# A nanobody against the tryptophan-bearing face of a phosphohistidine phosphatase

A tryptophan on a helix was the landmark of this site on the phosphohistidine phosphatase from Micrococcales. Beside it lay a largely nonpolar helical surface of prolines, leucines, alanines and a glycine, bordered by an arginine and two loop glutamates.

Target sequence: MTRTLVLVRHARTEQGNAGGDHARELLPEGRREAAAAGRWLVQEVGAPGLALVSSAVRAGQTWAGMADAGGLGEVEVWSDRRLYNAEPWVLLEAVREVPEAVSTVVLVAHSPGVPALAAGLADEEASDGAAFTRLRQGFGTSTCAVLEHEGDWADLGEGSARLLTVASPRAQE

Starting nanobody: QVQLQESGGGLVQPGGSLRLSCAASGTISIFGRMGWYRQAPGKERELVASIYGTAIPNYAESVEGRFTISRDNVKNTLYLQMNSLKPEDTAMYYCRDDLTDSWGQGTQVTVSS

Co-folded model of the target and the binder:
Amino acid sequence: MTRTLVLVRHARTEQGNAGGDHARELLPEGRREAAAAGRWLVQEVGAPGLALVSSAVRAGQTWAGMADAGGLGEVEVWSDRRLYNAEPWVLLEAVREVPEAVSTVVLVAHSPGVPALAAGLADEEASDGAAFTRLRQGFGTSTCAVLEHEGDWADLGEGSARLLTVASPRAQE
Amino acid sequence: QVQLQESGGGLVQPGGSLRLSCAASGTISIFGRMGWYRQAPGKERELVASIYGTAIPNYAESVEGRFTISRDNVKNTLYLQMNSLKPEDTAMYYCRDDLTDSWGQGTQVTVSS
């Protein structure tokens, strides 16, 4: 069975917040990035069955912007504190817990954990070369990596997926 | 359980280059972070560069653009290419694997006329 994982770095934020790092919010430019990512997601991948979202305000706002622009309001969301500034292996654990009936998952979290997870999951030889090059060049805010895995979520691991694309959908707005 | 051994240090003139190597004698997770740290006399050890797997590097501001970290999965070896060396780069350089909290013994880099 083919399963699709979309990894998203949250959109552009203010640099500080009186409530601390966890409370930092999207800038207007970040809201435009999130909207573009939501439209891109639906066009290029389709509606996910589940969204895993870091508990950070900026990650929740990123998914909310994506969902609004992409018409994804009915997608089940798991807001999870473990994903906040998480190391890639922690992100991997969270993805491995996804119900096997879900075929497409979006994960919204932070750099460097998100791109590091993408790089570790991808079999470079089986992956799109341009996507892997893009991944190495940097993973900006609202950048999306699309991976395909043949098998159960519980078996996701080192080199078990193909990296199909890395895109930074930017609002033309 | 991982043993790390640095090599490639030495004495070099300002503007010169060195390539440090760190050979690992055990399994290193691709999802873990490896890094190079340095410690000059009288200073605290500081992160110089780190990498997740072979693809996601990060650099201290003082070395960005001059140093390049890389990892060879086949040889199980971490590298630091150091270009345009300055006297302030003089330090003992250490390799670390974050997940196992393993350190090498260090290799000395001395940049001096």
């Amino acid at each position: 069975m083919t399963r699709t994982l979309v990894l998203v770095r949250h959109a552009r934020t203010e640099q500080g917040n009186a409530g601390g790092d966890h409370a930092r919010e999207l800038l207007p430019e970040g809201r435009r990035e999130a909207a573009a990512a939501g439209r891109w997601l639906v066009q290029e991948v389709g509606a996910p069955g589940l969204a895993l979202v870091s508990s950070a305000v900026r990650a929740g706002q990123t998914w909310a912007g994506m969902a609004d622009a992409g018409g994804l309001g009915e997608v089940e969301v798991w807001s999870d504190r473990r994903l906040y500034n998480a190391e890639p292996w922690v992100l991997l654990e969270a993805v491995r817990e996804v119900p096997e009936a879900v075929s497409t998952v979006v994960l919204v979290a932070h750099s460097p954990g998100v791109p590091a997870l993408a790089a570790g999951l991808a079999d470079e030889e089986a992956s799109d070369g341009a996507a892997f090059t893009r991944l190495r060049q940097g993973f900006g805010t609202s950048t999306c990596a699309v991976l395909e895995h043949e098998g159960d979520w519980a078996d996701l691991g080192e080199g078990s997926a193909r990296l199909l694309t890395v895109a930074s959908p930017r609002a033309q707005e | 359980q991982v043993q790390l051994q640095e090599s490639g240090g030495g004495l070099v003139q300002p503007g010169g280059s060195l390539r440090l190597s760190c050979a690992a004698s055990g399994t290193i997770s691709i999802f873990g972070r490896m890094g190079w740290y340095r410690q000059a006399p009288g200073k605290e050890r500081e992160l110089v560069a780190s990498i997740y797997g072979t693809a996601i590097p990060n650099y201290a501001e003082s070395v960005e653009g001059r140093f390049t970290i890389s990892r060879d999965n086949v040889k199980n070896t971490l590298y630091l290419q150091m270009n345009s060396l300055k006297p302030e780069d003089t330090a003992m350089y250490y390799c670390r694997d974050d997940l196992t909290d393993s350190w090498g013994q260090g290799t000395q880099v001395t940049v001096s006329s």

All structures and effects on binding described here were computed, and none was tested by experiment. Residues are numbered sequentially along each chain, not by an antibody scheme.

In the starting model, Phe31 of the nanobody's CDR1 lay among the target's Pro88, Trp89, Leu92, Leu117, Gly120, Leu121, Gly157 and Glu158, and its neighbor Ile30 leaned on target Gly120 and Glu158. In CDR2, Tyr52 hydrogen-bonded to the target's Glu87 and rested against Pro88, Pro112 and Ala116, while Ile56 met target Pro115 and Ala116. Leu99 of CDR3 touched the target's Trp89. Each round edited the working design, meaning the best one up to that point.

## The Trp89 patch and the Glu87 edge

Round 1 put tryptophan in place of the nanobody's Phe31, leucine in place of Tyr52, glycine in place of Ala55 and lysine in place of Leu99. Predicted affinity was far lower. The variant could not be placed reliably on the target, so its contacts were unknown. Tryptophan may have been too large for the phenylalanine's seat, and leucine had no hydroxyl to offer the target's Glu87.

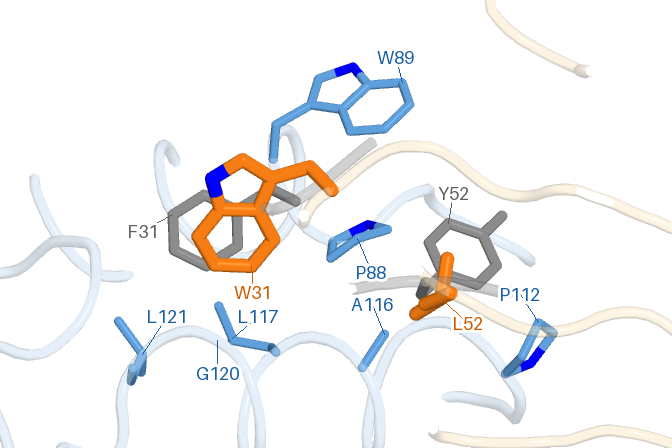
Tryptophan in place of Phe31 and leucine in place of Tyr52 near target Pro88, Trp89 and Ala116, with old side chains gray, new ones orange and target residues blue. Throughout, dashed lines are the polar contacts of just the one model drawn; the text goes by what most predictions agree on, which may be fewer bonds.

With arginine in place of Ile30, leucine in place of Tyr52, tryptophan in place of Ala55 and tyrosine in place of Leu99, round 2 ranked far lower. No convincing complex emerged, so keeping Phe31 was evidently insufficient when the tyrosine was gone and three aliphatic side chains had grown bulkier.

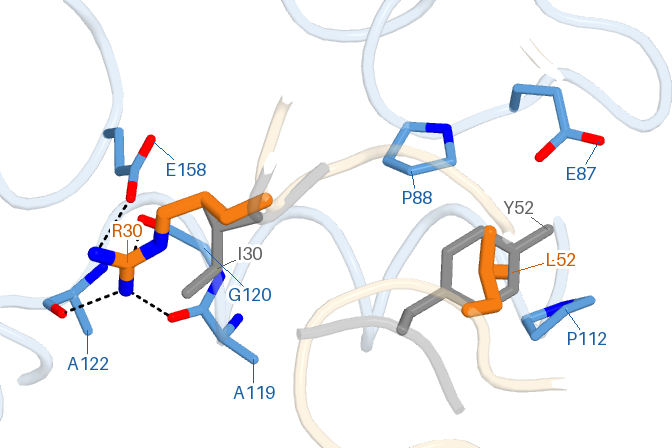
Leucine in place of Tyr52 and arginine in place of Ile30, with target Glu87, Pro112, Gly120 and Glu158.

Round 3 tried tyrosine in place of Phe31, methionine in place of Thr54, serine in place of Ala55 and lysine in place of Leu99, and gave a much poorer predicted binder. Its position was uncertain even with Tyr52 intact. Thr54 and Ala55 had only grazed the target, so suspicion fell more on a hydroxyl entering the target's leucine-lined patch, or on a charge beside its Trp89.

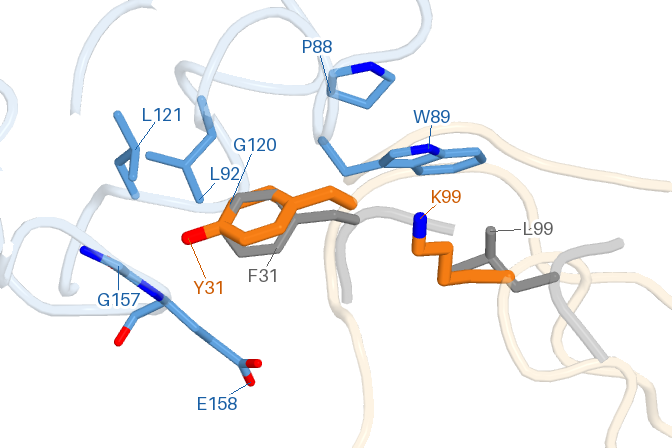
Tyrosine in place of Phe31 and lysine in place of Leu99, with target Trp89, Leu92 and Leu121.

In round 4, tyrosine in place of Phe31, leucine in place of Tyr52, histidine in place of Ala55 and tryptophan in place of Ile56 were computed to be strongly unfavorable. There was no dependable structure to inspect. Both aromatic contacts had been altered and large rings added where CDR2 met the target's Pro115 and Ala116, and any of these could have spoiled the fit.

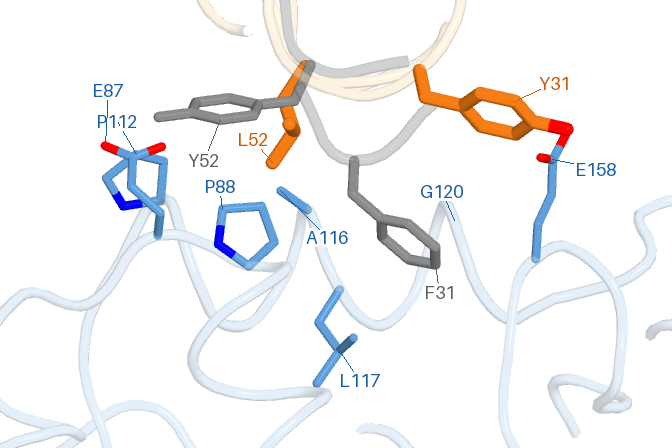
Tyrosine in place of Phe31 and leucine in place of Tyr52, overlaid on the earlier pose beside target Glu87, Pro88 and Leu117.

Round 5 combined glutamate in place of Ile30, leucine in place of Tyr52, proline in place of Ala55 and phenylalanine in place of Leu99. It ranked far below the working design, and its binding mode was unresolved. The hydroxyl that had reached target Glu87 was again missing, and proline may also have constrained the CDR2 backbone.

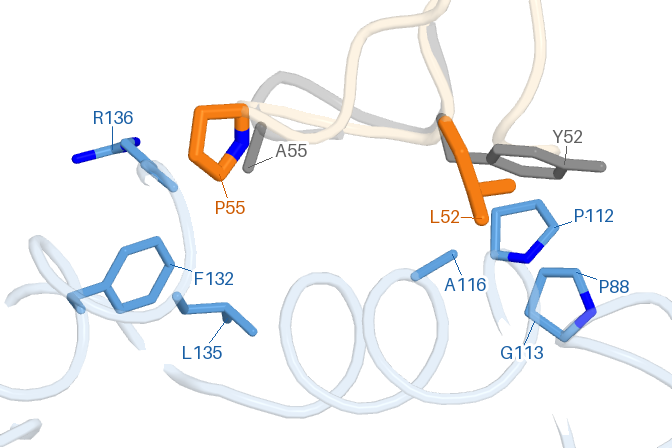
Leucine in place of Tyr52 and proline in place of Ala55, overlaid on the earlier pose near target Pro112, Ala116 and Arg136.

Tyrosine in place of Ile30, phenylalanine in place of Tyr52, threonine in place of Ala55 and leucine in place of Ile56 made up round 6, which was predicted to be highly deleterious. The model settled on no clear arrangement. Phenylalanine kept the ring at position 52, hinting that the bond to target Glu87 mattered, though the three accompanying edits left that unproven.

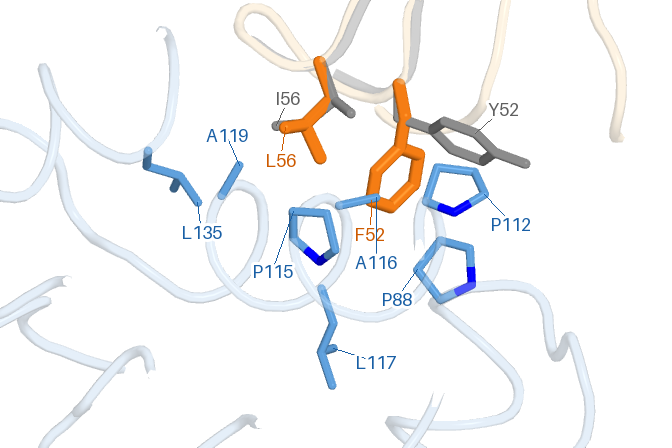
Phenylalanine in place of Tyr52 and leucine in place of Ile56, overlaid on the earlier pose with target Pro88, Pro112 and Pro115.

Round 7 introduced leucine in place of Ile30, glutamate in place of both Tyr52 and Ile56, and arginine in place of Leu99. Predicted affinity was much lower, and no trustworthy contacts could be read. Carboxylates are costly to strip of water and probably suited the target's prolines and Ala116 badly, particularly with its Glu87 nearby.

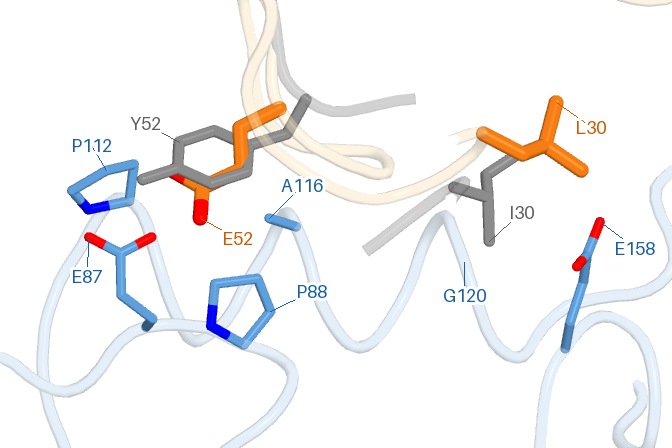
Leucine in place of Ile30 and glutamate in place of Tyr52, overlaid on the earlier pose with target Glu87, Pro88 and Glu158.

For round 8, the edits were lysine in place of both Ile30 and Ile56, asparagine in place of Phe31 and leucine in place of Ala55. This was a far poorer predicted binder, with no well-defined placement. Three nonpolar contact residues had become polar or charged, plausibly removing much of the drive to bury this surface.

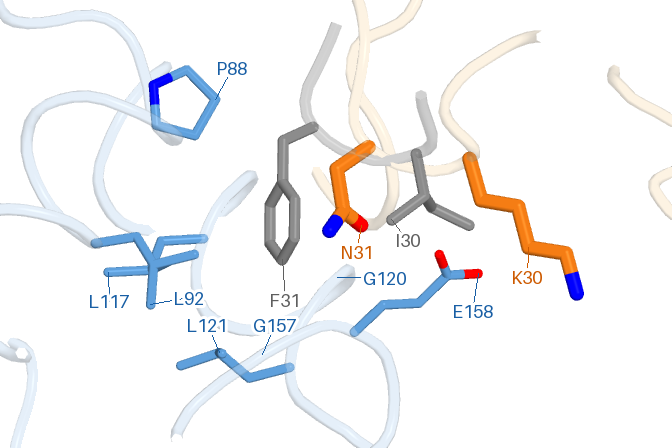
Asparagine in place of Phe31 and lysine in place of Ile30, overlaid on the earlier pose with target Leu92, Leu117 and Glu158.

Round 9, with methionine in place of Phe31 and phenylalanine in place of Leu99, ranked lower. Both original residues had touched target Trp89, and although both replacements were hydrophobic, the modeled complex was unreliable. Shape may therefore have mattered as well as greasiness. The starting nanobody remained the working design.

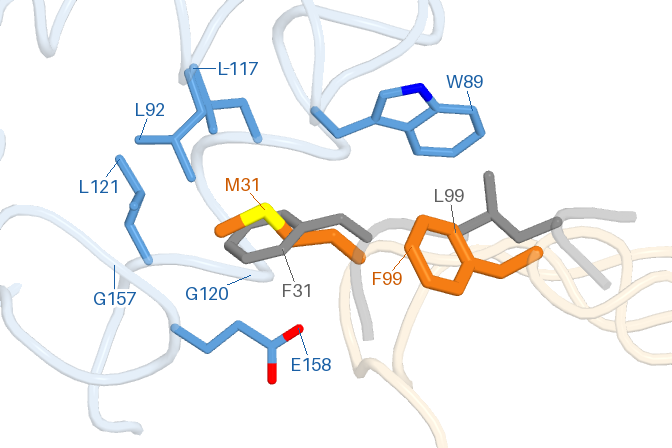
Methionine in place of Phe31 and phenylalanine in place of Leu99, with target Trp89, Leu92 and Leu117.

## Along the helical surface from Pro112 to Gly120

Round 10 put isoleucine in place of Ala55 and glutamate in place of Pro57, and was predicted to be beneficial. Alanine had merely brushed the target's Ala119 and Arg136, whereas isoleucine lay across Pro115, Ala116 and Ala119. Glu57 reached target Pro112 from a position that had made no lasting contact, and the nanobody's Ile56 let go of Pro115. Small helix residues probably left room for a branched side chain, but neither edit was tested alone. Both entered the working design.

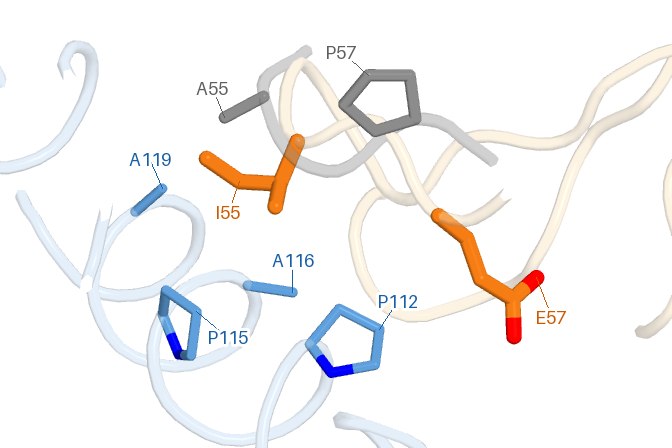
Isoleucine in place of Ala55 and glutamate in place of Pro57, with the old binder overlaid on the new pose beside target Pro112, Pro115, Ala116 and Ala119.

Leucine in place of Phe31 and tyrosine in place of Gly32, in round 11, were predicted to be roughly neutral. Leucine retained only the target's Trp89, Leu117 and Glu158 from the phenylalanine's wider footprint. Tyr32 gained a contact with Trp89 that glycine had lacked, and the nanobody's Ser29 hydrogen-bonded to Glu158. Meanwhile its Ile30 left Glu158 and its Leu99 left Trp89. Gains and losses seemed to cancel, and the edits were not kept.

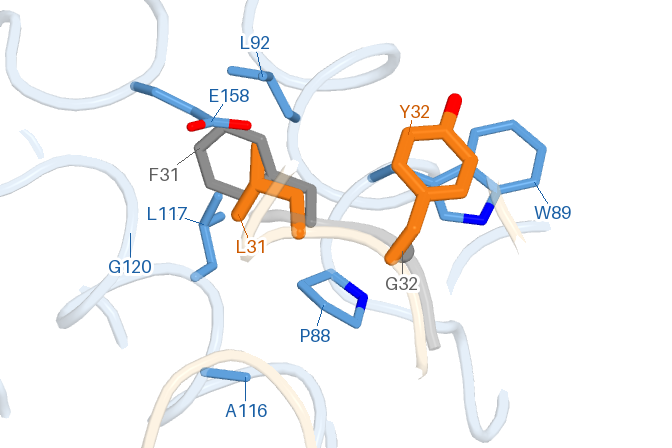
Leucine in place of Phe31 and tyrosine in place of Gly32, with target Trp89, Leu117 and Glu158.

Round 12 tried arginine in place of Phe31, valine in place of Ile55 and glutamine in place of Leu99. The set was computed to be very unfavorable and yielded no credible complex. A charge among the target's leucines was a likely liability, and the shorter valine may have covered less of the helix.

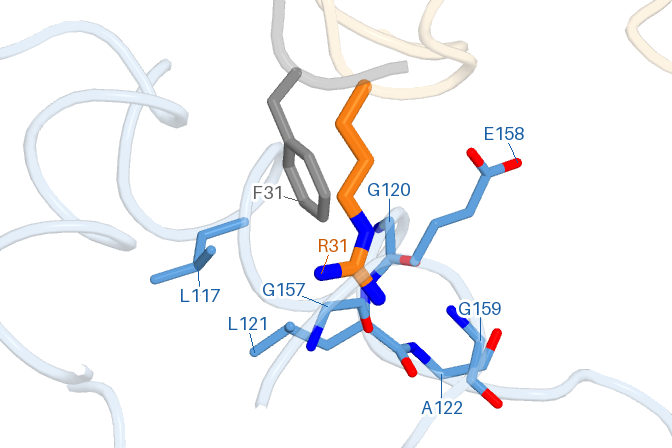
Arginine in place of Phe31, overlaid on the earlier pose with target Leu117, Leu121 and Glu158.

With methionine in place of Tyr52, tyrosine in place of Ile56 and phenylalanine in place of Leu99, round 13 ranked far lower. Its orientation on the target was indeterminate. Ile56 had by then only skimmed target Pro112, so losing the ring and hydroxyl of Tyr52 seemed the greater sacrifice, although crowding by the new rings was also possible.

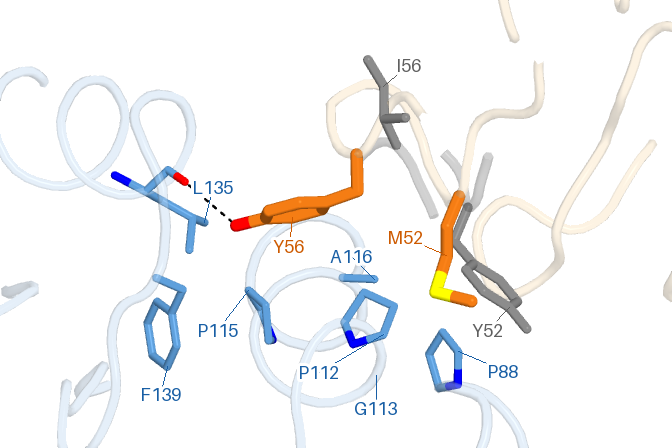
Methionine in place of Tyr52 and tyrosine in place of Ile56, with target Pro88, Pro112 and Pro115.

## CDR1 between Glu158 and Trp89

Round 14 brought glycine in place of Ile30, leucine in place of Phe31 and valine in place of Ile56. Predicted affinity was higher. Position 30 exchanged its packing against target Gly120 and Glu158 for a backbone hydrogen bond to Glu158, and the nanobody's Ser29 bonded to the same residue. Leu31 covered less than phenylalanine had, touching target Pro88, Trp89, Leu117 and Glu158, while Val56 stayed marginal at Pro112. Leu31 and the Ser29 bond had also appeared in the neutral round 11, which made the backbone bond a plausible source of the gain. All three edits were carried forward.

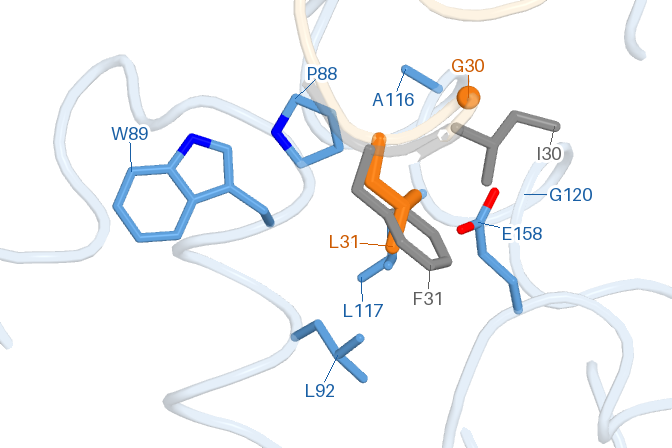
Leucine in place of Phe31 and glycine in place of Ile30, with target Pro88, Trp89, Leu117 and Glu158.

In round 15, aspartate in place of Ser29 and leucine in place of Gly30 produced a much poorer predicted binder. Where serine had hydrogen-bonded to the target's Glu158, aspartate set a negative charge beside it. Leu30 touched that glutamate without the backbone bond, and the nanobody's Leu31 lost contact with it. Repulsion between the carboxylates probably unsettled the loop, though the new leucine may have contributed. The working design stayed as it was.

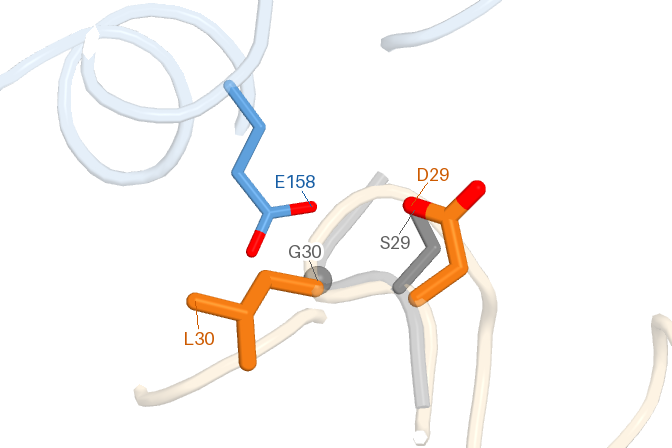
Leucine in place of Gly30 and aspartate in place of Ser29, beside target Glu158.

Round 16 combined glutamate in place of Gly30, tyrosine in place of Gly32, asparagine in place of Asp98 and arginine in place of Leu99. It was computed to be favorable, and all four edits were kept. Glu30 preserved the backbone bond to target Glu158 and added contact with Gly120, so that bond did not require glycine. Tyr32 settled against target Trp89, which position 99 no longer touched. Neither Asn98 nor Arg99 engaged the target consistently, so contacts did not explain any contribution from CDR3.

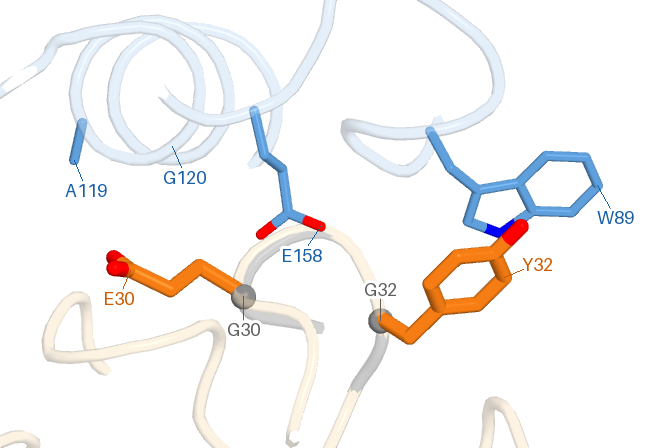
Glutamate in place of Gly30 and tyrosine in place of Gly32, with target Trp89, Ala119, Gly120 and Glu158.

## The whole interface

The design from round 16 was the best overall. It ranked far higher than the start, and its interface was predicted with confidence. It differed from the starting nanobody by Glu30, Leu31, Tyr32, Ile55, Val56, Glu57, Asn98 and Arg99.

Final nanobody: QVQLQESGGGLVQPGGSLRLSCAASGTISELYRMGWYRQAPGKERELVASIYGTIVENYAESVEGRFTISRDNVKNTLYLQMNSLKPEDTAMYYCRDNRTDSWGQGTQVTVSS

Its model also showed a backbone-to-backbone hydrogen bond between Leu31 and target Trp89, a salt bridge from Arg33 to target Glu87, and a hydrogen bond from Thr54 to target Arg136.

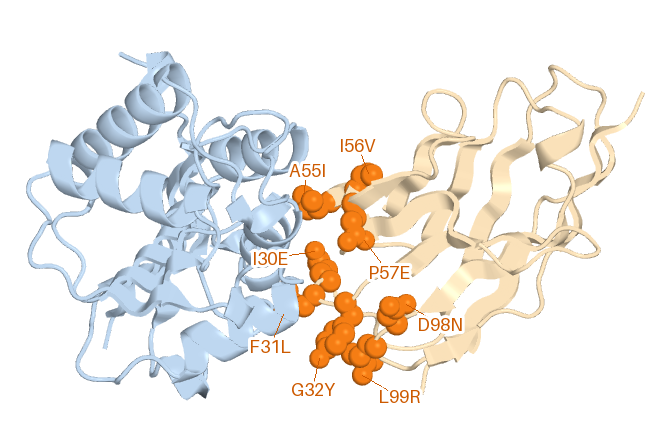
The final complex, with the target pale blue, the nanobody pale orange and side chains that differ from the start as orange spheres.

The predictions favored a nonpolar center edged with hydrogen bonds, supplied by CDR1 and CDR2. Around the target's Trp89, they favored leucine or phenylalanine at binder position 31 and accommodated tyrosine at 32, with which Leu99 was dispensable. At target Glu87, they favored keeping the ring and hydroxyl of Tyr52, with Arg33 as a countercharge. Every variant lacking Tyr52 ranked far lower, though each carried other edits. Along the target helix, they favored Ile55 together with Glu57, and at target Glu158, a serine at binder position 29 and a backbone hydrogen bond from 30.

The predictions disfavored polar, charged or larger side chains at 31, as well as methionine there, aromatic rings at 56 or 99, and an acid at 29, all judged from combined edits. Charge depended on placement: the design with aspartate at 29, close to the target's Glu158, ranked far lower, while the best design carried a glutamate just one residue along.